# Design review of a minibinder against a Pedobacter DUF6266 family protein

The target is a DUF6266 family protein from an unclassified Pedobacter, possibly a single domain of it.

Target sequence: MNILLSKWTIYSKALVSKGELPPAVAPSISVLPNGVEFTWQMPQDMDYRYRNNRAMLLLYFPQGVDASGVPHAVWELSGARRSDGLDFIALDTNEQGKSFEAYISFISDDRFNVSDSMWVTTE

Starting binder sequence: RRYSFSDFEKYGESDGISYYYLETDEGLSLERTDDPKEMRLVFYPYNDDPEKQKALAEFTIDLEN

Here is the predicted structure of the unmutated complex.
Amino acid sequence: MNILLSKWTIYSKALVSKGELPPAVAPSISVLPNGVEFTWQMPQDMDYRYRNNRAMLLLYFPQGVDASGVPHAVWELSGARRSDGLDFIALDTNEQGKSFEAYISFISDDRFNVSDSMWVTTE
Amino acid sequence: RRYSFSDFEKYGESDGISYYYLETDEGLSLERTDDPKEMRLVFYPYNDDPEKQKALAEFTIDLEN
């Protein structure tokens, strides 16, 4: 089977992970001086098996973080629980104030299942 | 717990494509390939099998602006 890799130049349509776990519900970010705060909703009727899924966070800097302009990315692979509704990823000094795209997905504790990712913006 | 591109170790190069690997302490390993125009990043669950398990996530980054 041939797989054609596609370029992602429209970040709102990019899908970083694909899976069967429920994706983040109404995710949002807030940019703080030293990092990025992610928030999301935890529906009360969601199956209890998903409440302990861990957030995976990605920040992608298409313009880079220094004079080279080379694209840069940082990620968290084992973040807060879905039921926490909140997580934070720190930014180094060279990353602060730089333009980025944010994504969130969830992963099971055994690491065998993920959710679809969601592109996230400020409210 | 955060990672960046500087954490990867290069393990090969063929036909202009560079191959990188990152093993984390969080039950995941990451493979990265750099074609001149795009980077592909793939997440796998940790395992001892020489053949990797099914990929859990794939991220493609456009290296041309």
């Amino acid at each position: 089977m041939n797989i054609l890799l596609s370029k992602w130049t429209i970040y709102s349509k990019a899908l970083v992970s694909k899976g069967e776990l429920p994706p983040a519900v109404a995710p949002s970010i807030s940019v703080l001086p030293n990092g990025v705060e992610f928030t999301w909703q935890m529906p009360q009727d969601m199956d209890y098996r998903y409440r302990n899924n861990r957030a995976m966070l990605l920040l992608y800097f298409p313009q880079g973080v220094d004079a080279s302009g080379v694209p840069h990315a940082v990620w968290e692979l084992s973040g807060a629980r879905r039921s926490d509704g909140l997580d934070f990823i720190a930014l180094d000094t060279n990353e602060q104030g730089k333009s980025f795209e944010a994504y969130i997905s969830f992963i099971s504790d055994d690491r065998f299942n993920v959710s679809d990712s969601m592109w996230v913006t400020t409210e | 717990r955060r990672y960046s591109f500087s954490d990867f170790e290069k393990y090969g190069e063929s036909d202009g494509i560079s191959y990188y690997y990152l093993e984390t302490d969080e039950g995941l390993s990451l493979e990265r390939t750099d074609d001149p125009k795009e980077m592909r990043l793939v997440f796998y669950p940790y395992n001892d099998d020489p053949e990797k398990q099914k990929a859990l996530a794939e991220f493609t980054i456009d290296l041309e602006n």

All structures and binding effects described here are computed rather than measured, and they may be mistaken.

1. Glu26Asp and Leu30Ser together lower the predicted affinity, so the starting design remains the parent sequence. In that design, binder loop residue Glu26 lies against target Ser78, makes a backbone hydrogen bond with Arg111 and sits near the like charge of Glu76. Binder Leu30, on strand 3, rests on target Trp75. The variant has no reliable modelled pose, so its contacts are unknown. A polar serine may suit the indole ring poorly, but neither mutation is tested alone.

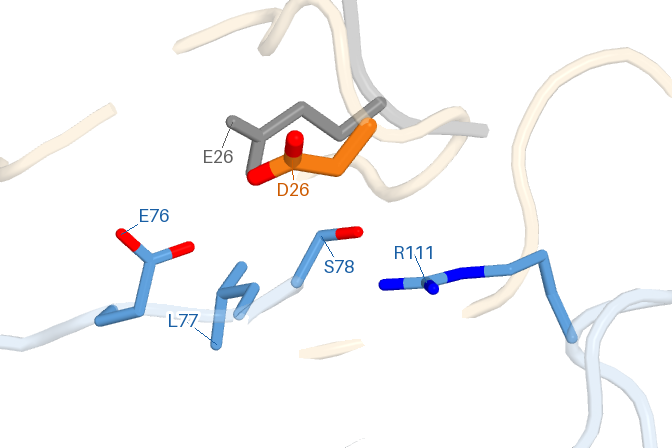
Glu26Asp near target Glu76, Ser78 and Arg111, with the old side chain in gray, the new one in orange and target residues in blue. These views use one predicted model apiece and draw its polar contacts as dashes; some don't hold up in repeat predictions, and the text doesn't count them.

2. The variant carrying Tyr3Phe, Pro45Asp, Glu58Ile and Glu64Asn is expected to be a weaker binder and is dropped. In the parent sequence, Tyr3 and Glu58 form main-chain hydrogen bonds with target Trp75 and Val16, respectively. Binder Pro45 lies against target Arg111 and Phe112, while binder Glu64 has no lasting contact. The variant cannot be placed with confidence. An aspartate at position 45 might be unwelcome near target Asp110, though that is only an inference.

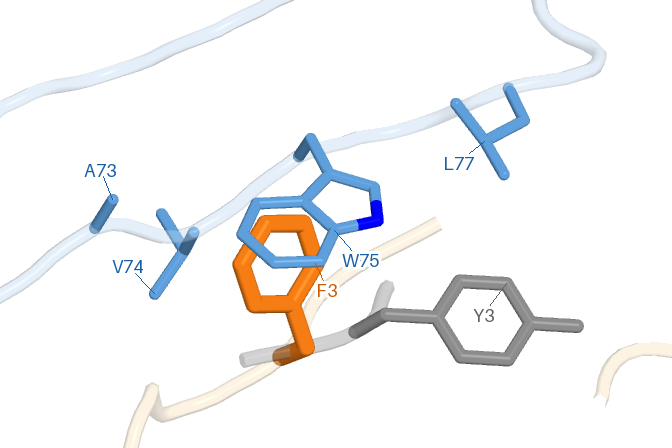
Tyr3Phe near target Trp75 and Leu77, with the variant overlaid on the parent's pose.

3. Phe43Thr with Leu56Glu leaves computed binding about the same, and the parent sequence stays. Threonine gives up the contact between binder Phe43 and target Leu77, while glutamate keeps the leucine's contact with target Phe112 but loses Val114. The pose shifts, bringing binder Leu30 against target Leu77 and breaking the main-chain bond from binder Glu58 to target Val16. This design seems able to absorb the loss of both hydrophobic side chains by settling differently.

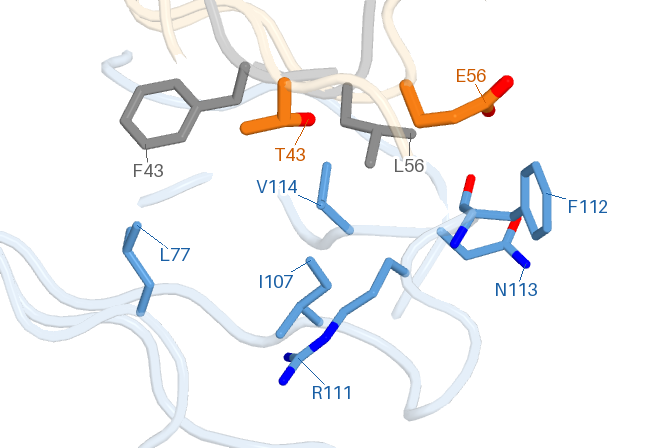
Leu56Glu and Phe43Thr with target Leu77, Ile107, Phe112 and Val114.

4. With Tyr3Phe, Phe5Asn, Leu56Met and Glu64Arg, computed binding goes down, and none is kept. Binder Phe5, in the N-terminal loop, normally nestles among target Pro71, His72, Ala73 and Trp75, and binder Tyr3 also leans on that tryptophan. A small polar asparagine would plausibly cover this patch less well than a phenyl ring. The variant yields no trustworthy pose, however, and the other mutations may share the blame.

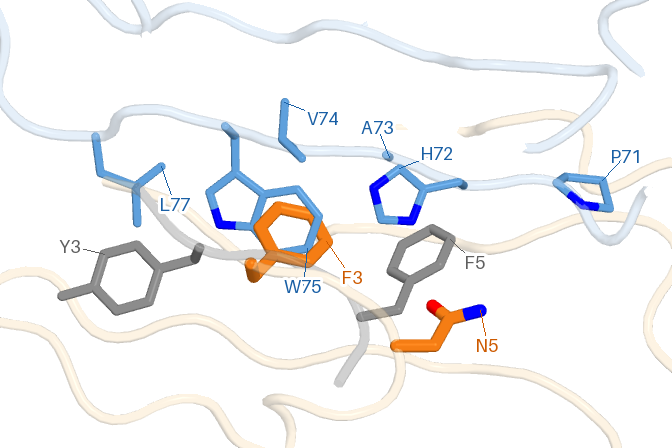
Tyr3Phe and Phe5Asn overlaid on the parent's pose, beside target Pro71, His72, Ala73 and Trp75.

5. After Gln53Pro and Leu56Pro, predicted affinity is essentially unchanged, so the parent sequence is retained. Binder Gln53 only grazes target Phe112, whereas Leu56 sits against target Phe112 and Val114, and neither proline holds a steady contact. As the pose shifts, binder Leu30, Phe59 and Leu63 find target Leu77, Ser17 and Tyr60, respectively. Together with variant 3, this suggests that the starting design can do without leucine at position 56.

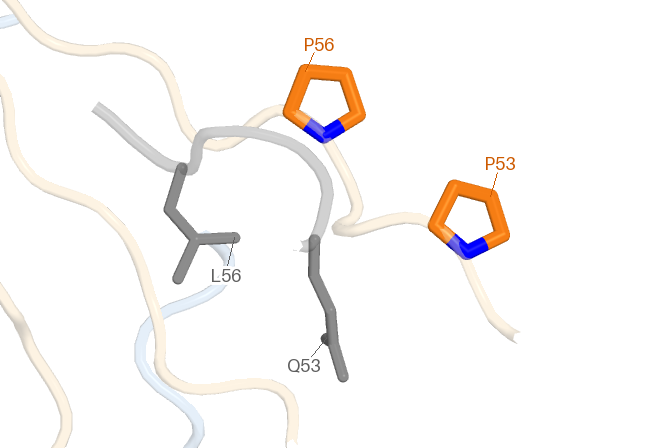
Leu56Pro and Gln53Pro with the old binder overlaid on the new pose and no target residue close enough to draw.

6. Glu26Asp paired with Phe59Leu raises the predicted affinity, and this variant becomes the parent sequence. Binder Asp26 keeps the contacts with target Ser78 and Arg111, and in this model the shorter side chain no longer crowds the negative charge of Glu76. On strand 5, binder Leu59 meets target Ala14 in place of Val16, Leu58 and Tyr60, and binder Ile61 gains target Pro71. Less repulsion is a possible reason, but other models of this sequence still put the acids close together. Glu26Asp is also present in variant 1, so it does not ensure a gain.

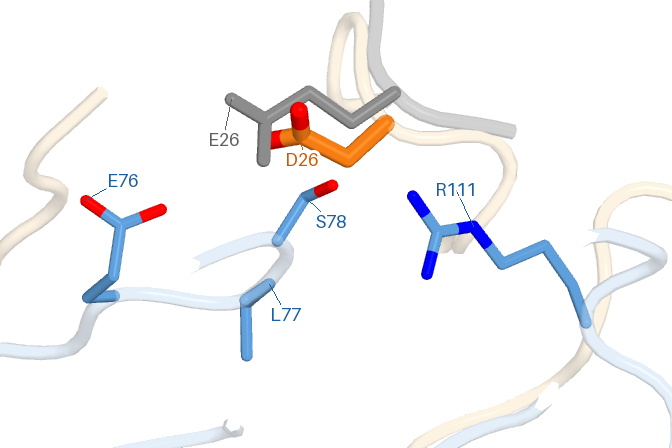
Glu26Asp beside target Glu76, Leu77, Ser78 and Arg111.

7. Adding Leu30Ala and Asn65Gln gives what is expected to be a stronger binder, and both are carried forward. By now binder Leu30 only brushes target Leu77. Alanine makes no steady contact in this model, nor does either residue at the binder's C-terminus, so the contacts do not explain the gain. A large side chain appears unnecessary at position 30, and any harm from serine in variant 1 is more likely to reflect polarity than size.

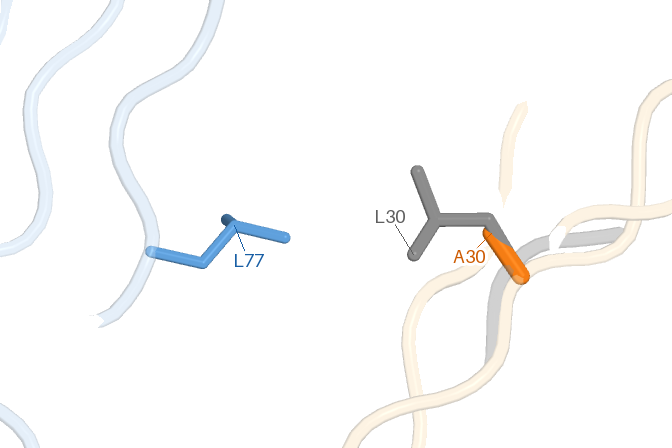
Leu30Ala next to target Leu77.

8. Phe5Arg, Phe43Tyr, Lys54Tyr and Leu56Lys send computed binding sharply down, and the variant is discarded. Binder Arg5 still reaches target Trp75 but loses His72 and Ala73. In a shifted pose, binder Tyr43 leaves target Trp75 and Leu77 for Met56, Ile107 and Val114, while binder positions 54 and 56 lose touch with the target. A new salt bridge from binder Asp26 to target Arg111 does not make up the difference. Thinner aromatic cover around target Trp75 is a plausible cause, although no mutation is isolated.

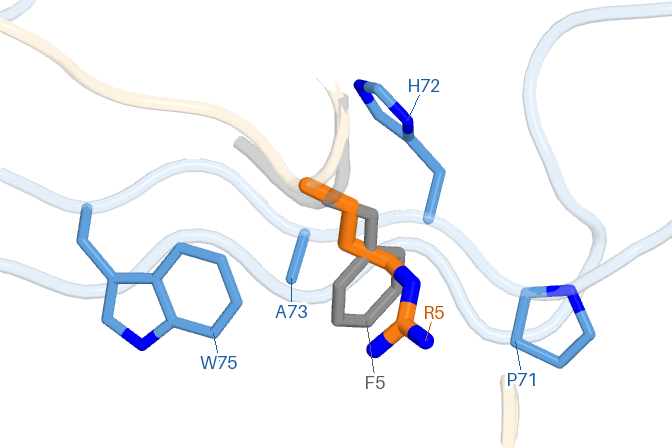
Phe5Arg with target Pro71, His72, Ala73 and Trp75.

9. For Arg1Lys with Phe8Tyr, predicted affinity is far lower, and the parent sequence stands. Binder Arg1 makes a backbone hydrogen bond with target Glu76, whereas lysine merely skims Trp75 and Glu76. Binder Tyr8 stays against target Trp75, as the phenylalanine does. The lost bond or an added hydroxyl in a hydrophobic spot could be costly. Contacts are also gained elsewhere, including binder Tyr3 with target Trp75, so the size of the drop is poorly explained.

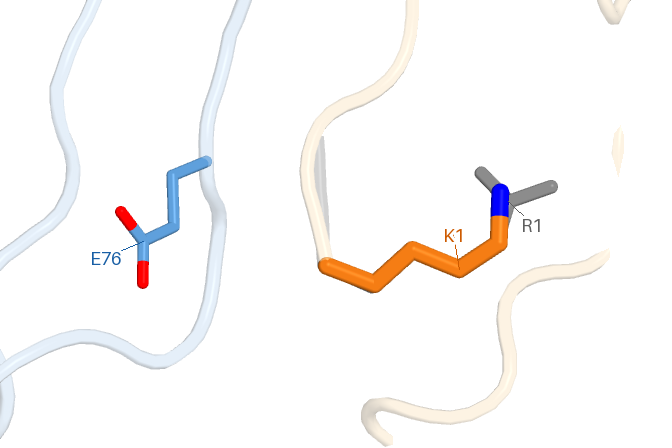
Arg1Lys beside target Glu76.

10. The Phe43Leu and Leu56Asn variant is expected to be a much weaker binder and is not retained. On strand 4, binder Phe43 spans target Trp75 and Leu77, while leucine makes only glancing contact with Met56 and Leu77. Binder Asn56 meets target Phe112 instead of Val114, and nearby binder Ala57 and Glu58 let go of target Ser17 and Val16. Mutations at the same positions are tolerated in variant 3, so the cost may depend on background: Leu30 moves onto target Leu77 there, but is now an alanine.

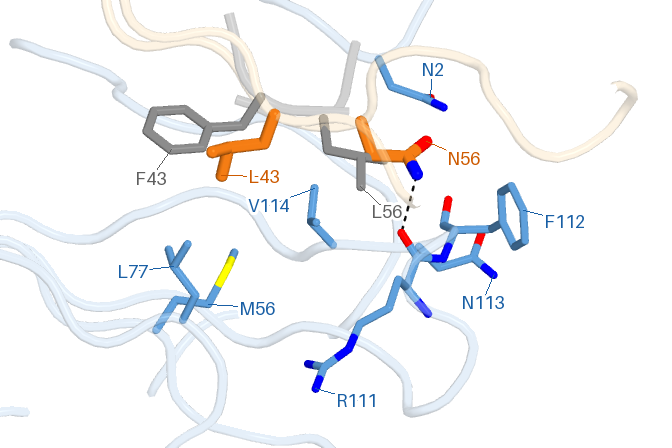
Leu56Asn and Phe43Leu among target Met56, Leu77, Phe112 and Val114.

11. With Phe8Met, Met39Leu, Pro45Lys and Asp62Asn, computed binding goes up, and all four enter the parent sequence. Binder Lys45 stays against target Arg111 and trades the proline's contact with Phe112 for a hydrogen bond to the backbone of Asp110. Binder Met8 maintains contact with target Trp75, binder Leu39 lightly touches target Pro71, and binder position 62 loses target Trp8. The binder's Tyr3, Ser4 and Phe5 also gain contacts with target Trp75, Val74 and Pro71, respectively. Lysine can donate a hydrogen bond where proline cannot, which may help, but the credit belongs to the whole set.

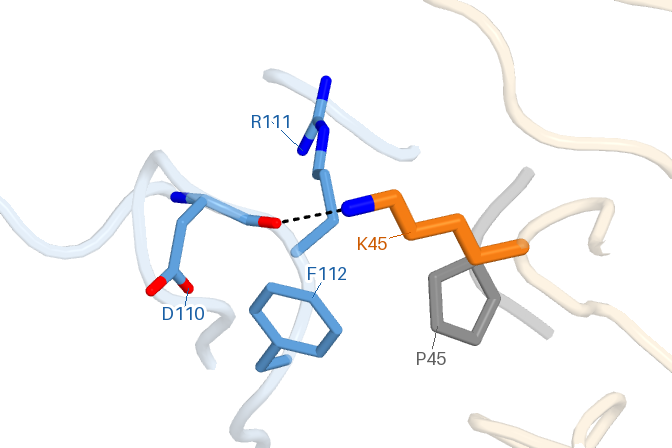
Pro45Lys with target Asp110, Arg111 and Phe112.

12. Arg2Tyr, Leu28Ile, Thr60Asn and Leu63Val make the predicted affinity much lower and are set aside. Binder Arg2 forms salt bridges with target Asp92 and Glu95 and a hydrogen bond to the backbone of Ala90. Tyrosine lies against target Ile89 and Ala90 but supplies none of those polar links. Binder Ile28 keeps the leucine's contacts, and positions 60 and 63 have little to lose. The pose shifts, and binder Lys45 parts from target Asp110 and Arg111. Removing a positive charge from an acidic site is the likeliest cause, though it is not tested alone.

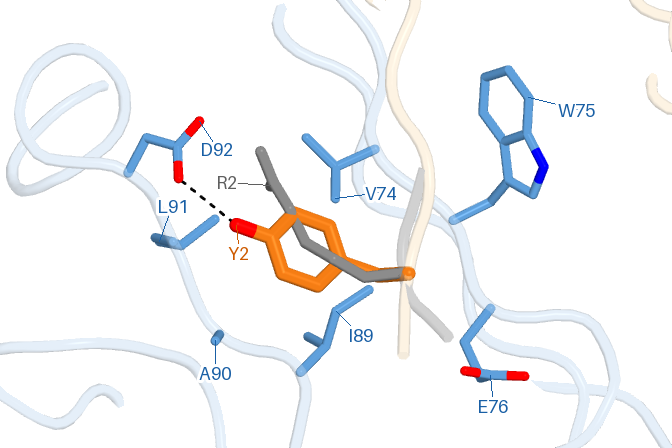
Arg2Tyr near target Val74, Ile89, Ala90 and Asp92.

13. Leu41Phe plus Glu58Ala is expected to give a weaker binder, so the parent sequence is unchanged. Binder position 41 contacts target Trp75 with either side chain, and binder Ala58 preserves the bond to target Val16, which needs only main-chain atoms. Elsewhere, binder Arg1 loses its backbone hydrogen bond with target Glu76, while binder Leu39 and Ile61 gain target Tyr60 and Tyr11. The bulkier ring may disturb the fit around the tryptophan, but the contacts give no clear answer.

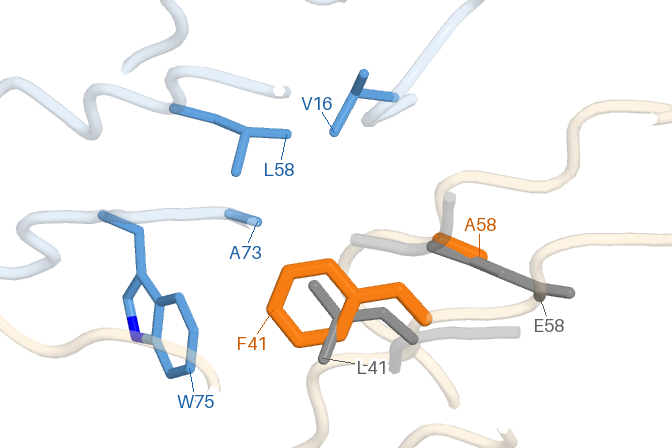
Leu41Phe and Glu58Ala with target Val16, Leu58, Ala73 and Trp75.

14. After Asp34Ile and Ile61Val, predicted affinity is higher, and the variant becomes the parent sequence. Binder Ile34 just reaches target Val70, where aspartate has no steady contact, and binder Val61 holds on to target Tyr60 despite being smaller. Binder Leu39 settles onto target Pro71, while binder Leu41 comes away from target Trp75. A better nonpolar match to the target loop containing Val70 and Pro71 may be responsible, although the mutations cannot be separated.

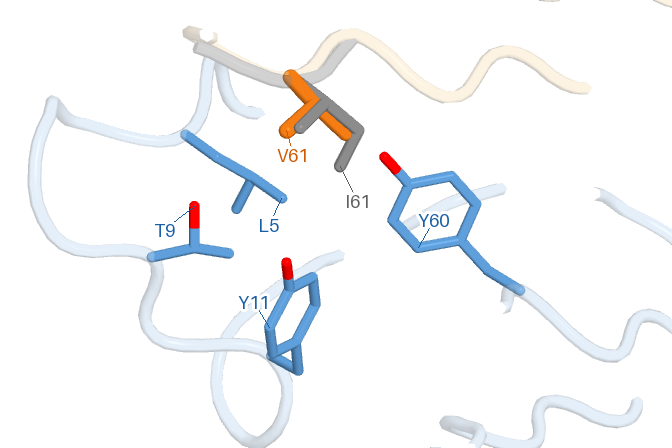
Ile61Val with target Leu5, Thr9, Tyr11 and Tyr60.

15. Tyr21Phe and Gln53Tyr bring computed binding down, and neither is kept. Binder position 21, on strand 2, and position 53, in a loop, have no lasting target contact before or after mutation. The interface therefore does not explain the result, and an effect on the binder's own fold is only a possibility.

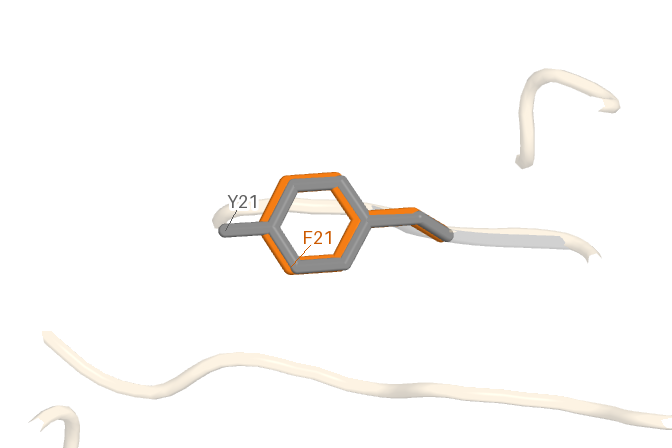
Tyr21Phe, with no target residue near enough to be shown.

16. Combining Asp26Glu, Ile34Val, Lys45Val and Leu59Glu gives a far lower predicted affinity, and the variant is dropped. Binder Glu26 again approaches the like charge of target Glu76, and binder Val34 no longer reaches target Val70. Binder Val45 touches target Arg111 but lacks the amine to bond with Asp110, and binder Glu59 loses the leucine's contact with target Tyr60. The pose shifts, separating binder Ala57 and Glu58 from target Val16. Repulsion, a missing hydrogen bond and a charge at a hydrophobic site could all contribute.

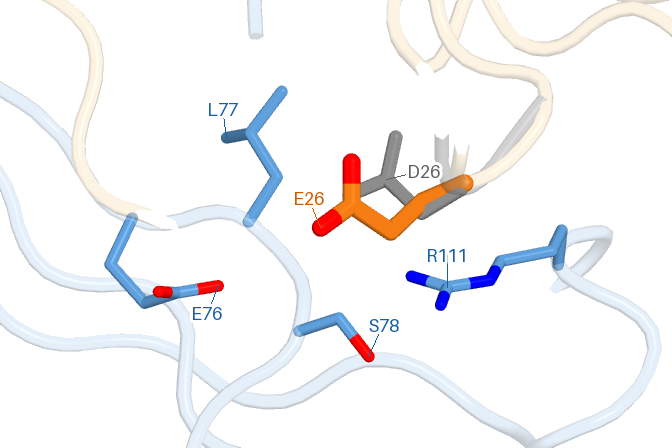
Asp26Glu beside target Glu76, Ser78 and Arg111.

17. With Glu23Lys and Pro36Asp, computed binding stays about level, and the parent sequence is kept. Neither binder position, on strand 2 and in a loop respectively, engages the target steadily with the old or the new residue. A charge reversal and the removal of a proline are substantial chemical changes, but they seem to be tolerated together away from the interface.

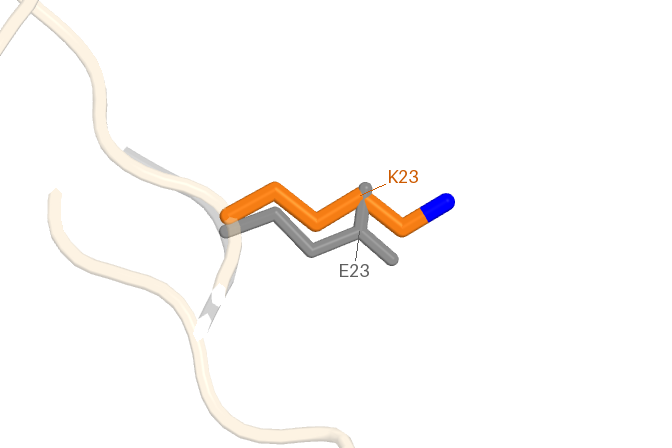
Glu23Lys, with no target residue within drawing distance.

18. The variant with Arg1Lys, Tyr3Gly, Lys45Met and Leu59Ser is expected to be a far weaker binder and is rejected. In the parent sequence, Arg1, Tyr3 and Lys45 make hydrogen bonds involving backbone atoms with target Glu76, Trp75 and Asp110, respectively. Binder Tyr3 also lies against that tryptophan, and binder Leu59 against target Tyr60. No dependable pose emerges for the variant. On chemical grounds, glycine may loosen the N-terminal loop, methionine lacks lysine's hydrogen-bond donor, and serine offers little hydrophobic surface.

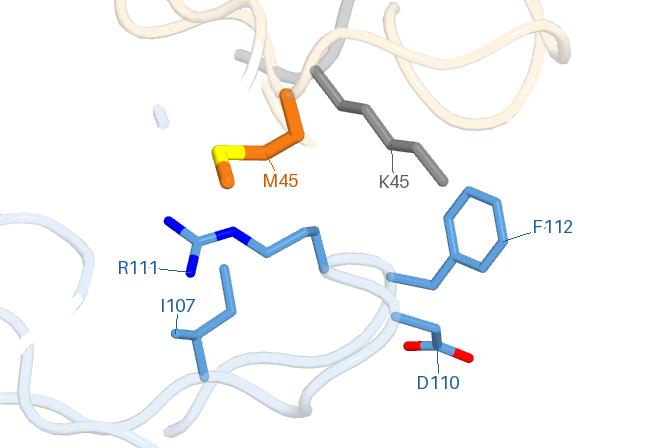
Lys45Met with target Ile107, Asp110, Arg111 and Phe112.

19. With Ser6Gly, Glu38Met, Leu41Ile and Leu59Gln, computed binding goes down steeply, and the parent sequence stays. Beforehand, binder Ser6 only grazes target His72, binder Leu41 is in faint contact with target Leu58 and Ala73, and binder Glu38 has no steady partner. Binder Leu59 has the firmest contact, with target Tyr60. The variant's placement is too uncertain to interpret. Still, as in variants 16 and 18, a polar residue at position 59 accompanies a large loss, which suggests that this site prefers a hydrophobic side chain.

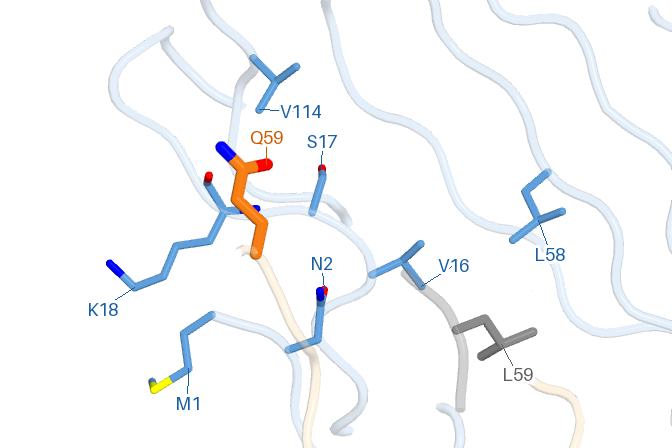
Leu59Gln overlaid on the parent's pose, near target Val16, Ser17, Leu58 and Val114.

The best design overall is variant 14, whose predicted affinity is far higher than that of the starting binder and whose interface is modelled with confidence. It carries Phe8Met, Glu26Asp, Leu30Ala, Asp34Ile, Met39Leu, Pro45Lys, Phe59Leu, Ile61Val, Asp62Asn and Asn65Gln.

Final binder sequence: RRYSFSDMEKYGESDGISYYYLETDDGLSAERTIDPKELRLVFYKYNDDPEKQKALAELTVNLEQ

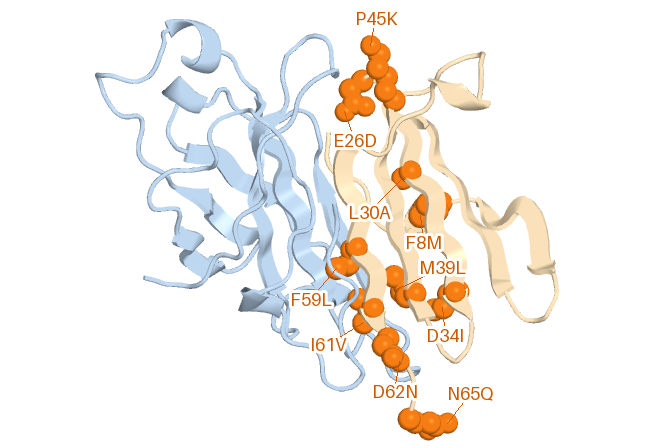
The final complex, with the target in pale blue, the binder in pale orange and side chains that differ from the start as orange spheres.

The predictions favor a binder that surrounds target Trp75 and Leu77 with aromatic and aliphatic side chains. In the final model, binder Tyr3, Phe5, Met8, Ala30 and Phe43 meet the tryptophan, and Leu28 and Phe43 meet the leucine. Binder Tyr3 and Phe5 also pair their main chain with the target strand at Trp75 and Ala73, as binder Glu58 does with target Val16. Aliphatic residues are favored at binder positions 59 and 61, against target Tyr60, and at 34 and 39, near target Val70 and Pro71.

Around this hydrophobic center, the predictions favor arginine at binder position 2 for target Asp92 and Glu95, and lysine at 45 for the backbone of target Asp110. They lean toward aspartate over glutamate at binder position 26, near target Glu76. They disfavor polar residues at binder positions 5 and 59, lysine at 1, and the loss of Arg2 or Tyr3, as well as replacing Phe43 once position 30 is alanine. Every variant combines mutations, so each of these preferences is inferred from groups of changes.